Target, a LysR family transcriptional regulator from Spirochaetales (possibly a single domain of it): MDLDHRFGVRFTLKGSCGPFFGPGVVRLLCHIRSGLSLNKAAREMRMAYSKAWRIVKEAEKEFGFPLLESSIGGRDGGGSRLTSRGESVLDAYLLIEHQLLETAQRLYDQQLEPLLNPPK

Starting design, a 75-residue minibinder: PDDFFEDFPAALEIYLYDENGDEYGRFYAVLYDDDEYEEYKEVNSFDEEAAERYAEEFIEAWKEIVRNFRKKQKQ

The predicted pose of the binder on its target:
């Protein structure tokens, strides 16, 4: 049995108008850190560019600092890279997310999977 | 630079799926920056007790992860 498809976990930060920093914007930022423009990152996620731009700007507004900055010579969709603070919030989120996913899987294996798939 | 997570409530959503991919449980919890706590649970399946027990234990573990992270940032 593939246990990876038996649960979903979503971790977000809430701001003044609800959730503003979670898996969607985090995946965009991961793509940009790997070298993609915002436009290409949005395409990779099958997301409209205008939506990608909005969720990044909303996160910047809530944090109170830029997550992205212009890079010199960028031509393939805006030439953006993560700011130093953008890198910091991304790293913090990913560390916590990793711990949560490990915990979720371990508890699922110990407590729920045996009840759903009892040994014979 | 200060802890970015100290300034914002942290929310956790948990979804449980059966073998057909259909959702049978949904849990939502918020741990506020002053350590106040809210939760919401919705279960639509025969195994409600097991699903609720899993979610409760995971939420407690998640609260400890967030609290420990916040403590380190304040120290």
């Amino acid at each position: 049995m593939d246990l990876d498809h038996r649960f979903g976990v979503r971790f977000t930060l809430k701001g003044s108008c609800g959730p503003f920093f979670g898996p969607g914007v985090v995946r965009l930022l991961c793509h940009i850190r790997s070298g993609l423009s915002l436009n290409k990152a949005a395409r990779e996620m099958r997301m409209a560019y205008s939506k990608a731009w909005r969720i990044v700007k909303e996160a910047e507004k809530e944090f109170g600092f830029p997550l992205l900055e212009s890079s010199i010579g960028g031509r393939d969709g805006g030439g953006s890279r993560l700011t130093s603070r953008g890198e910091s919030v991304l790293d913090a989120y990913l560390l916590i997310e990793h711990q949560l996913l490990e915990t979720a899987q371990r508890l699922y294996d110990q407590q729920l999977e045996p009840l759903l798939n009892p040994p014979k | 630079p200060d802890d970015f997570f100290e300034d914002f409530p942290a929310a956790l959503e948990i979804y449980l799926y059966d073998e057909n991919g259909d959702e049978y449980g949904r849990f939502y919890a918020v741990l506020y920056d002053d350590d106040e706590y809210e939760e919401y649970k919705e279960v639509n399946s025969f195994d409600e007790e097991a699903a609720e027990r899993y979610a409760e234990e995971f939420i407690e573990a998640w609260k400890e992860i967030v609290r420990n992270f916040r403590k380190k940032q304040k120290q």

The site combined an exposed strand edge with a largely nonpolar helical surface. The binder's first strand paired with the backbone of target residues Arg6 to Lys14, and its helix lay along target residues Ala92 to Leu112. Phe4, Phe5 and Phe8, in the binder's opening loop, reached a patch that included the target's Leu13, Phe20, Phe63 and Val89. All structures were computed rather than measured, so every effect on binding is a prediction.

Round 1 combined F8L, P9A and Y54F, and the variant's predicted affinity stayed about level with the baseline, the best design so far. The smaller binder residues at positions 8 and 9 gave up packing against target Glu62 and Lys14. Binder Phe54 lost tyrosine's hydrogen bond to the backbone of target Ala104 but still met Leu107, Tyr108 and Leu112, suggesting that the ring mattered more than the hydroxyl. As with every tie or loss, the edits were dropped.

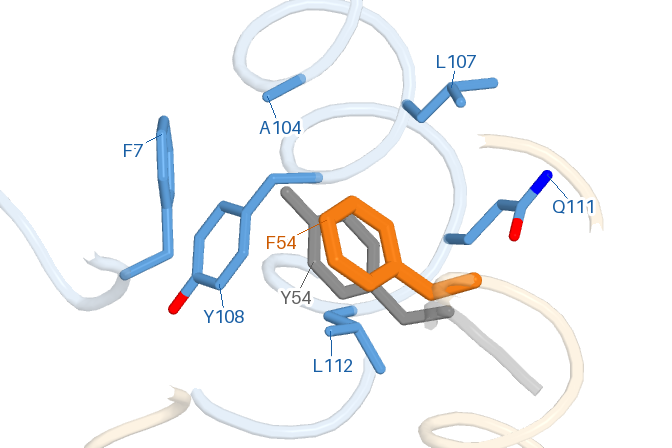
Y54F near target Ala104, Leu107, Tyr108 and Leu112, with the old side chain gray, the new one orange and target residues blue. Here and below, any dashes link polar atoms that lie close in one sampled model; the text counts only contacts that most of the models share.

With L16D in place in round 2, predicted binding fell sharply. Binder Leu16 had rested against target Leu112, and the variant could not be placed reliably. The likely cause was the cost of stripping water from a carboxylate in a nonpolar setting.

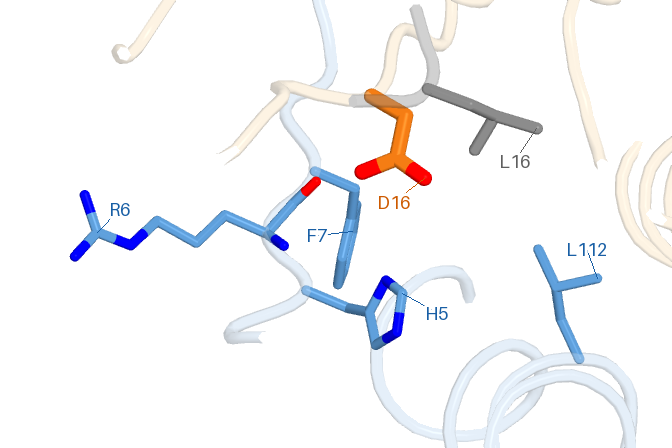
L16D beside target His5, Arg6, Phe7 and Leu112.

Round 3 brought L12F, A51G and R53P, which, per the model, probably lowered affinity greatly. All three positions had only grazed the target, yet packing elsewhere against target Val9, Arg10 and Lys14 disappeared. Glycine and proline may have unsettled the binder's helix, or the larger ring its strand.

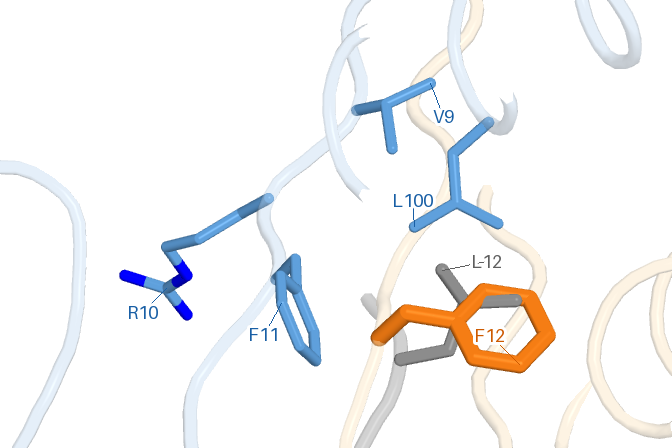
L12F near target Val9, Arg10, Phe11 and Leu100.

In round 4, the V30T, R53Y and F69D variant's predicted affinity sank below the baseline. Binder Thr30 traded packing for a hydrogen bond with target Lys14, and binder Tyr53 leaned on target Gln111. At position 69, aspartate kept target Ile96 but lost Ala92 and Leu95. A charge plausibly suited that greasy patch poorly, though its effect was not isolated.

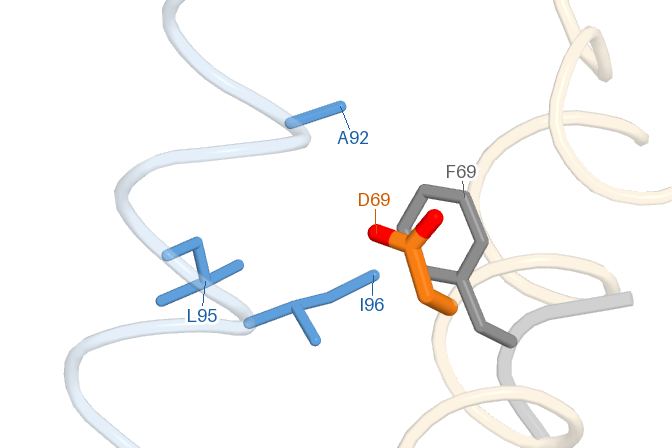
F69D facing target Ala92, Leu95 and Ile96.

With A10E, L12E and E57V in round 5, modelled binding fell steeply, and no dependable complex emerged. Valine could not repeat the hydrogen bond from binder Glu57 to target Gln111. The new glutamates may also have put charge too close to target Val9, Phe11 and Leu100.

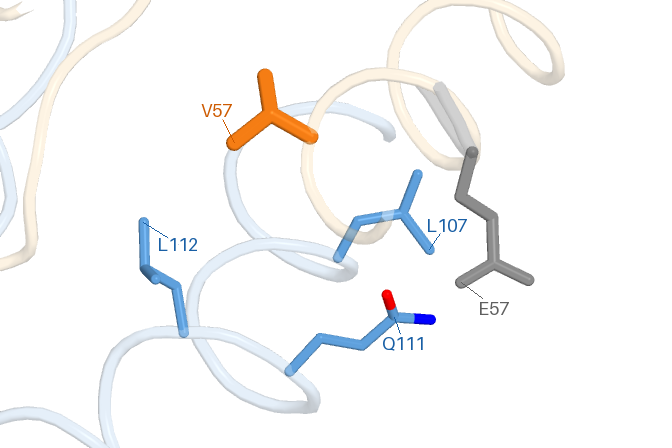
E57V, laid onto the earlier design's pose, near target Leu107, Gln111 and Leu112.

Round 6 introduced D18E, Y28E and Y54L, which were predicted to lower affinity greatly. The edits removed the binder tyrosines that had hydrogen-bonded to target Lys14 and Ala104. The variant's position on the target was uncertain, and no single edit could be blamed.

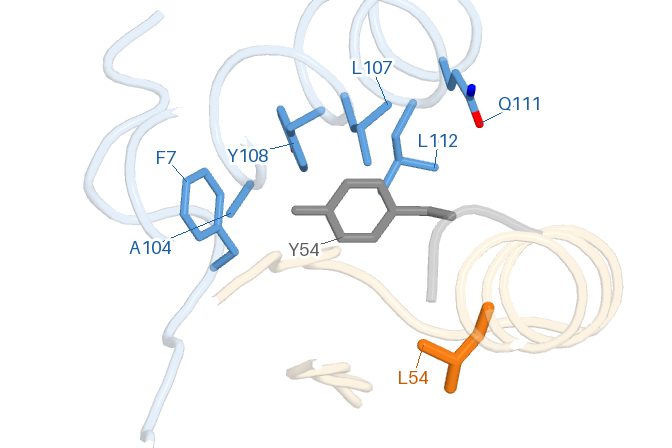
Y54L, overlaid on the earlier design's pose, near target Ala104, Leu107, Tyr108 and Leu112.

In round 7, the F46E variant's predicted affinity rose above the baseline, and the edit was carried forward. Neither side chain at this binder loop position made lasting contact with the target, so contacts did not explain the gain. Glutamate may simply have suited a solvent-facing spot better.

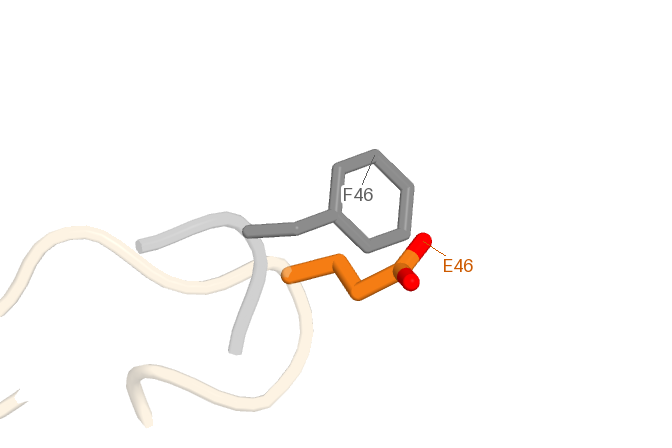
F46E, with no target residue close enough to be drawn.

With F8I, Y54F and F69L in round 8, computed binding stayed about level. Contacts with target Glu62, Ala104 and Ala92 lapsed, respectively. Each replacement nevertheless kept some nonpolar packing, which apparently sufficed.

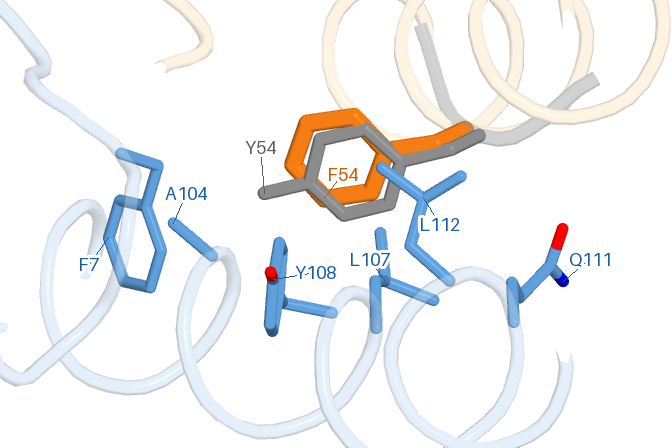
Y54F among target Phe7, Ala104, Leu107, Tyr108 and Leu112.

Round 9 tried I14Y, V30F and F69Y, and the model indicated much lower affinity. Binder Tyr14 gained packing against target Phe7, Val9 and Ala104, and binder Tyr69 added target Leu95. Binder Phe30 still met target Lys14, but binder Tyr28 lost its hydrogen bond to that lysine. The added bulk may have strained the fit despite the new contacts.

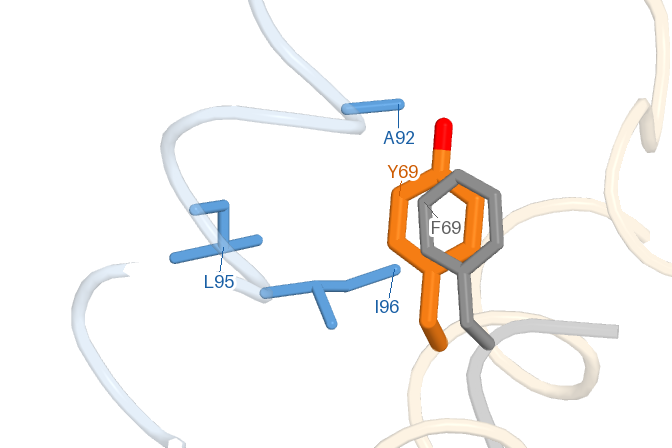
F69Y beside target Ala92, Leu95 and Ile96.

In round 10, the P1M, D47N and Y54F variant's expected affinity remained close to the baseline. Binder Met1 only brushed target Ser88, while binder Asn47 settled against target Leu116. The ring at position 54 again held its packing without the hydroxyl.

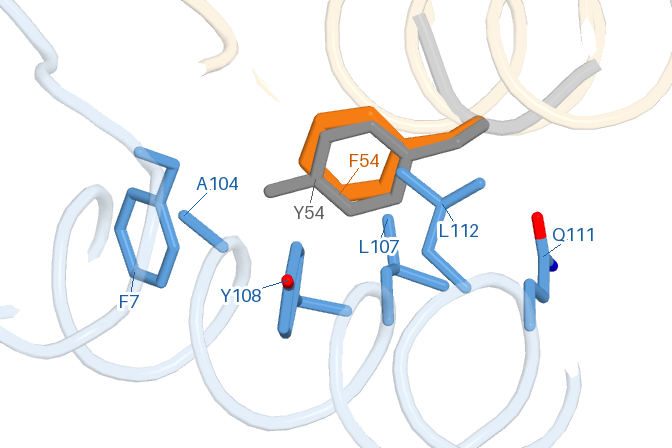
Y54F near target Ala104, Leu107, Tyr108, Gln111 and Leu112.

With V30N alone in round 11, predicted binding fell sharply. On the binder's second strand, valine's packing against target Lys14 gave way to a hydrogen bond, as with threonine earlier. Valine favors strands and can cover lysine's hydrocarbon stem, so a polar replacement may have weakened both the binder's sheet and its fit.

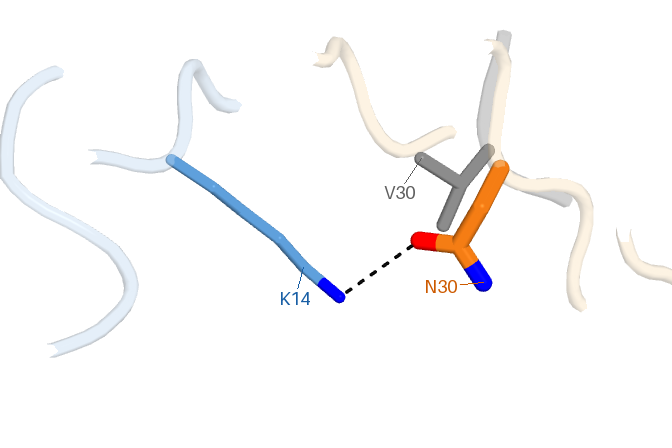
V30N beside target Lys14.

Round 12 combined F5I, Y15F and E57L, which, per the model, probably left affinity little changed. Binder Ile5 kept target Leu13 and Ile96 but lost Phe11, Ala92 and Tyr93. Binder Phe15 gained target Arg10, and binder Leu57 lay against target Gln111 without the former hydrogen bond. Gains and losses may have cancelled.

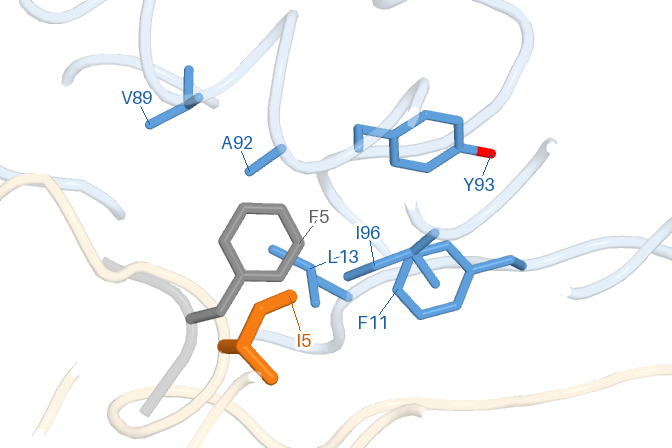
F5I among target Phe11, Leu13, Val89, Ala92, Tyr93 and Ile96.

In round 13, the Y17W, A61N and I65W variant's predicted affinity sank far below the baseline, with no trustworthy placement on the target. Binder Tyr17 had paired with target Arg6 and touched Phe7, while binder Ala61 and Ile65 had faced target Thr103 and Gln99. The larger side chains may have lacked room.

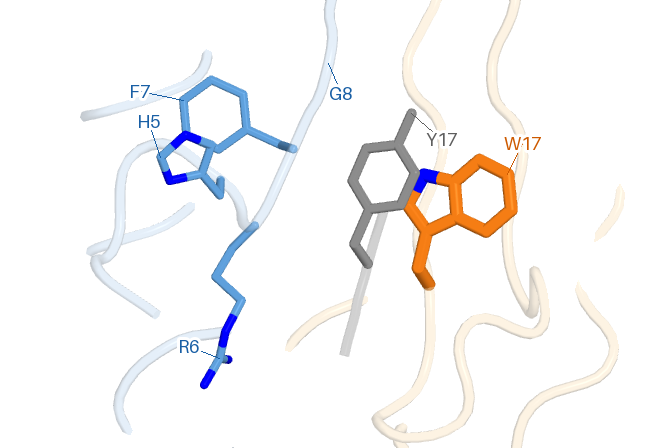
Y17W, superimposed on the earlier design's pose, near target His5, Arg6, Phe7 and Gly8.

With A10S, Y15F and W62A in round 14, modelled binding rose, and all three edits entered the baseline. Binder Phe15 kept its backbone bond to target Gly8 and added packing against Arg10, while binder Ser10 changed little. Binder Ala62 scarcely reached target Leu100, but binder Leu12 now met both that leucine and target Phe11. Binder Asp2 also formed a salt bridge with target Arg85. Removing the tryptophan may have let the surfaces resettle, although no edit was tested alone.

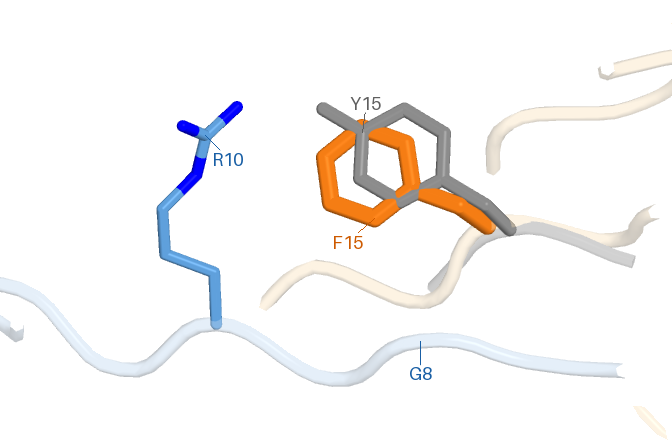
Y15F beside target Gly8 and Arg10.

Round 15 brought F8I, P9E and Y54F, which were predicted to leave affinity much the same. Packing against target Glu62 and the hydrogen bond to Ala104 were lost again. Binder Glu9 gave up proline's packing against target Lys14 but preserved the backbone bond, perhaps the more important interaction.

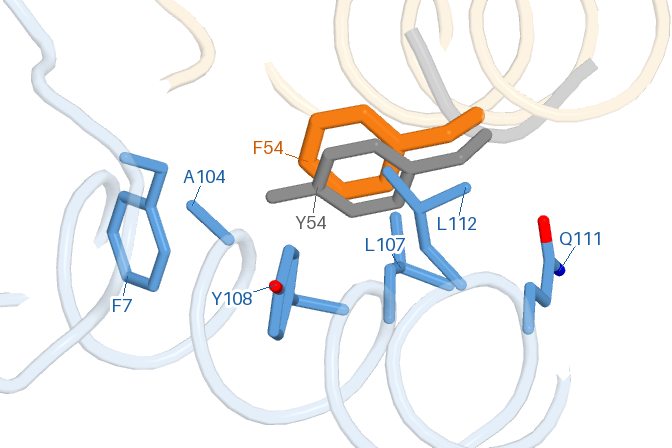
Y54F facing target Ala104, Leu107, Tyr108 and Leu112.

In round 16, the F8I, P9E and E57D variant's computed affinity stayed roughly level with the baseline. Binder Ile8 still covered target Leu13, Phe20 and Phe63, and binder Glu9 maintained the strand pairing. The shorter Asp57 of the binder lost target Leu107 but kept the hydrogen bond to Gln111.

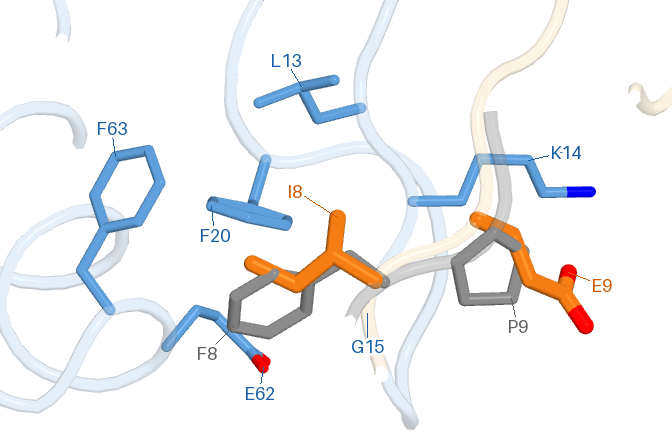
F8I and P9E near target Leu13, Lys14, Phe20, Glu62 and Phe63.

With P9E, E57D and F69V in round 17, predicted binding rose, and this variant became the baseline. Binder Val69 met target Ala92, Leu95 and Ile96, where the previous baseline's phenylalanine had reached only Ile96. Binder Phe4 exchanged target Phe63 and Ala92 for Phe65 and Arg85, and binder Phe8 gained target Lys14, though the salt bridge to Arg85 was lost. Comparison with round 16 pointed toward F69V, but retaining Phe8 could also have contributed.

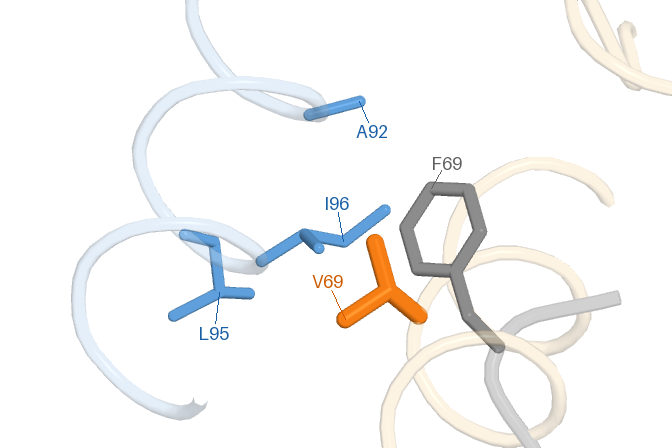
F69V facing target Ala92, Leu95 and Ile96.

Round 18 tried F4P, K71E and K72A, and the model suggested little change in affinity. Binder Pro4 retained target Phe65 and Val89 while losing Arg85 and Ser88, so the nonpolar contacts may have been enough. The two binder lysines had made little or no contact.

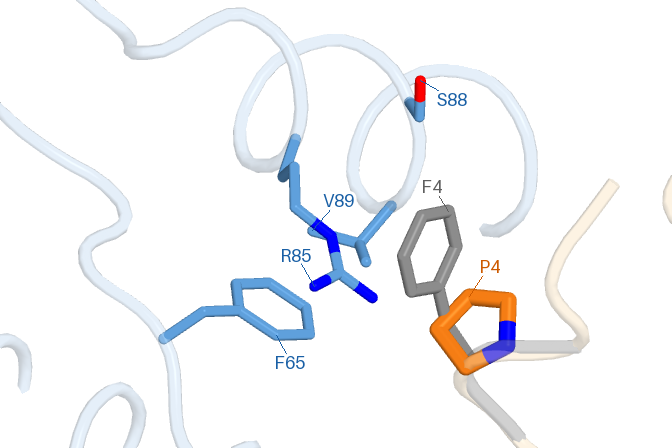
F4P near target Phe65, Arg85, Ser88 and Val89.

In round 19, the F15M, E19R and D47N variant's predicted affinity stayed about level with the baseline. Binder Met15 kept the backbone bond to target Gly8 but lost Arg10, and binder Asn47 remained peripheral. Binder Arg19 brought a like charge near target Arg6 without evident net cost.

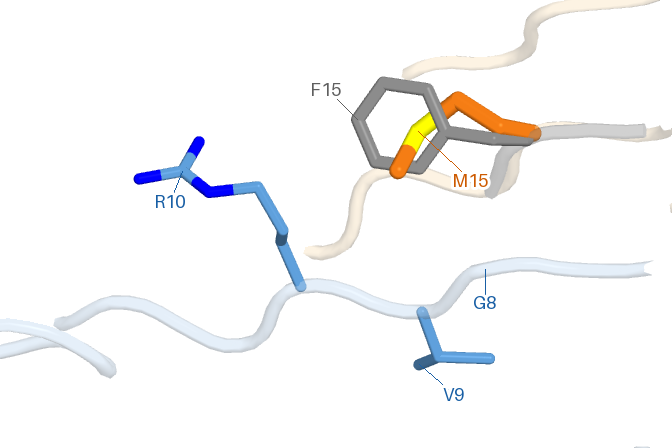
F15M beside target Gly8, Val9 and Arg10.

The best design came from round 17 and was predicted to bind far better than the start. It carried P9E, A10S, Y15F, F46E, E57D, W62A and F69V: PDDFFEDFESALEIFLYDENGDEYGRFYAVLYDDDEYEEYKEVNSEDEEAAERYAEDFIEAAKEIVRNVRKKQKQ

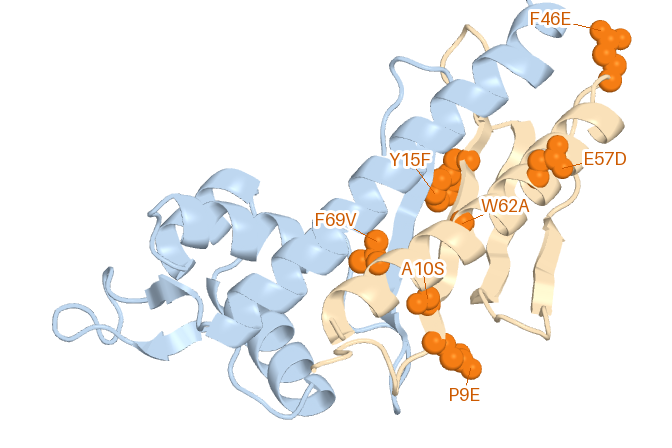
The final complex, with the target pale blue, the binder pale orange and side chains that differ from the start as orange spheres.

The predictions favored a binder that paired its backbone with the target's strand through positions 9, 11, 13, 15 and 17, with binder Glu13 opposite target Arg10. Nonpolar side chains at binder positions 4, 5 and 8 covered the neighboring patch. Along the target's helical surface, the favored binder residues were Leu16, an aromatic ring at 54, Phe58, Ile65 and a compact nonpolar residue at 69. Valine was preferred at binder position 30 and glutamate at 46, while positions 9, 15 and 57 accepted several side chains and 62 needed no large ring.

The clearest things to avoid were aspartate at binder position 16 and asparagine at 30, each tested alone. Combined edits also cautioned against charge at 10, 12 or 69, helix-breaking residues at 51 and 53, and added bulk at 14, 17, 30 or 65. Overall, the predictions favored intact strand pairing and closely fitted nonpolar packing over larger side chains or extra hydrogen bonds.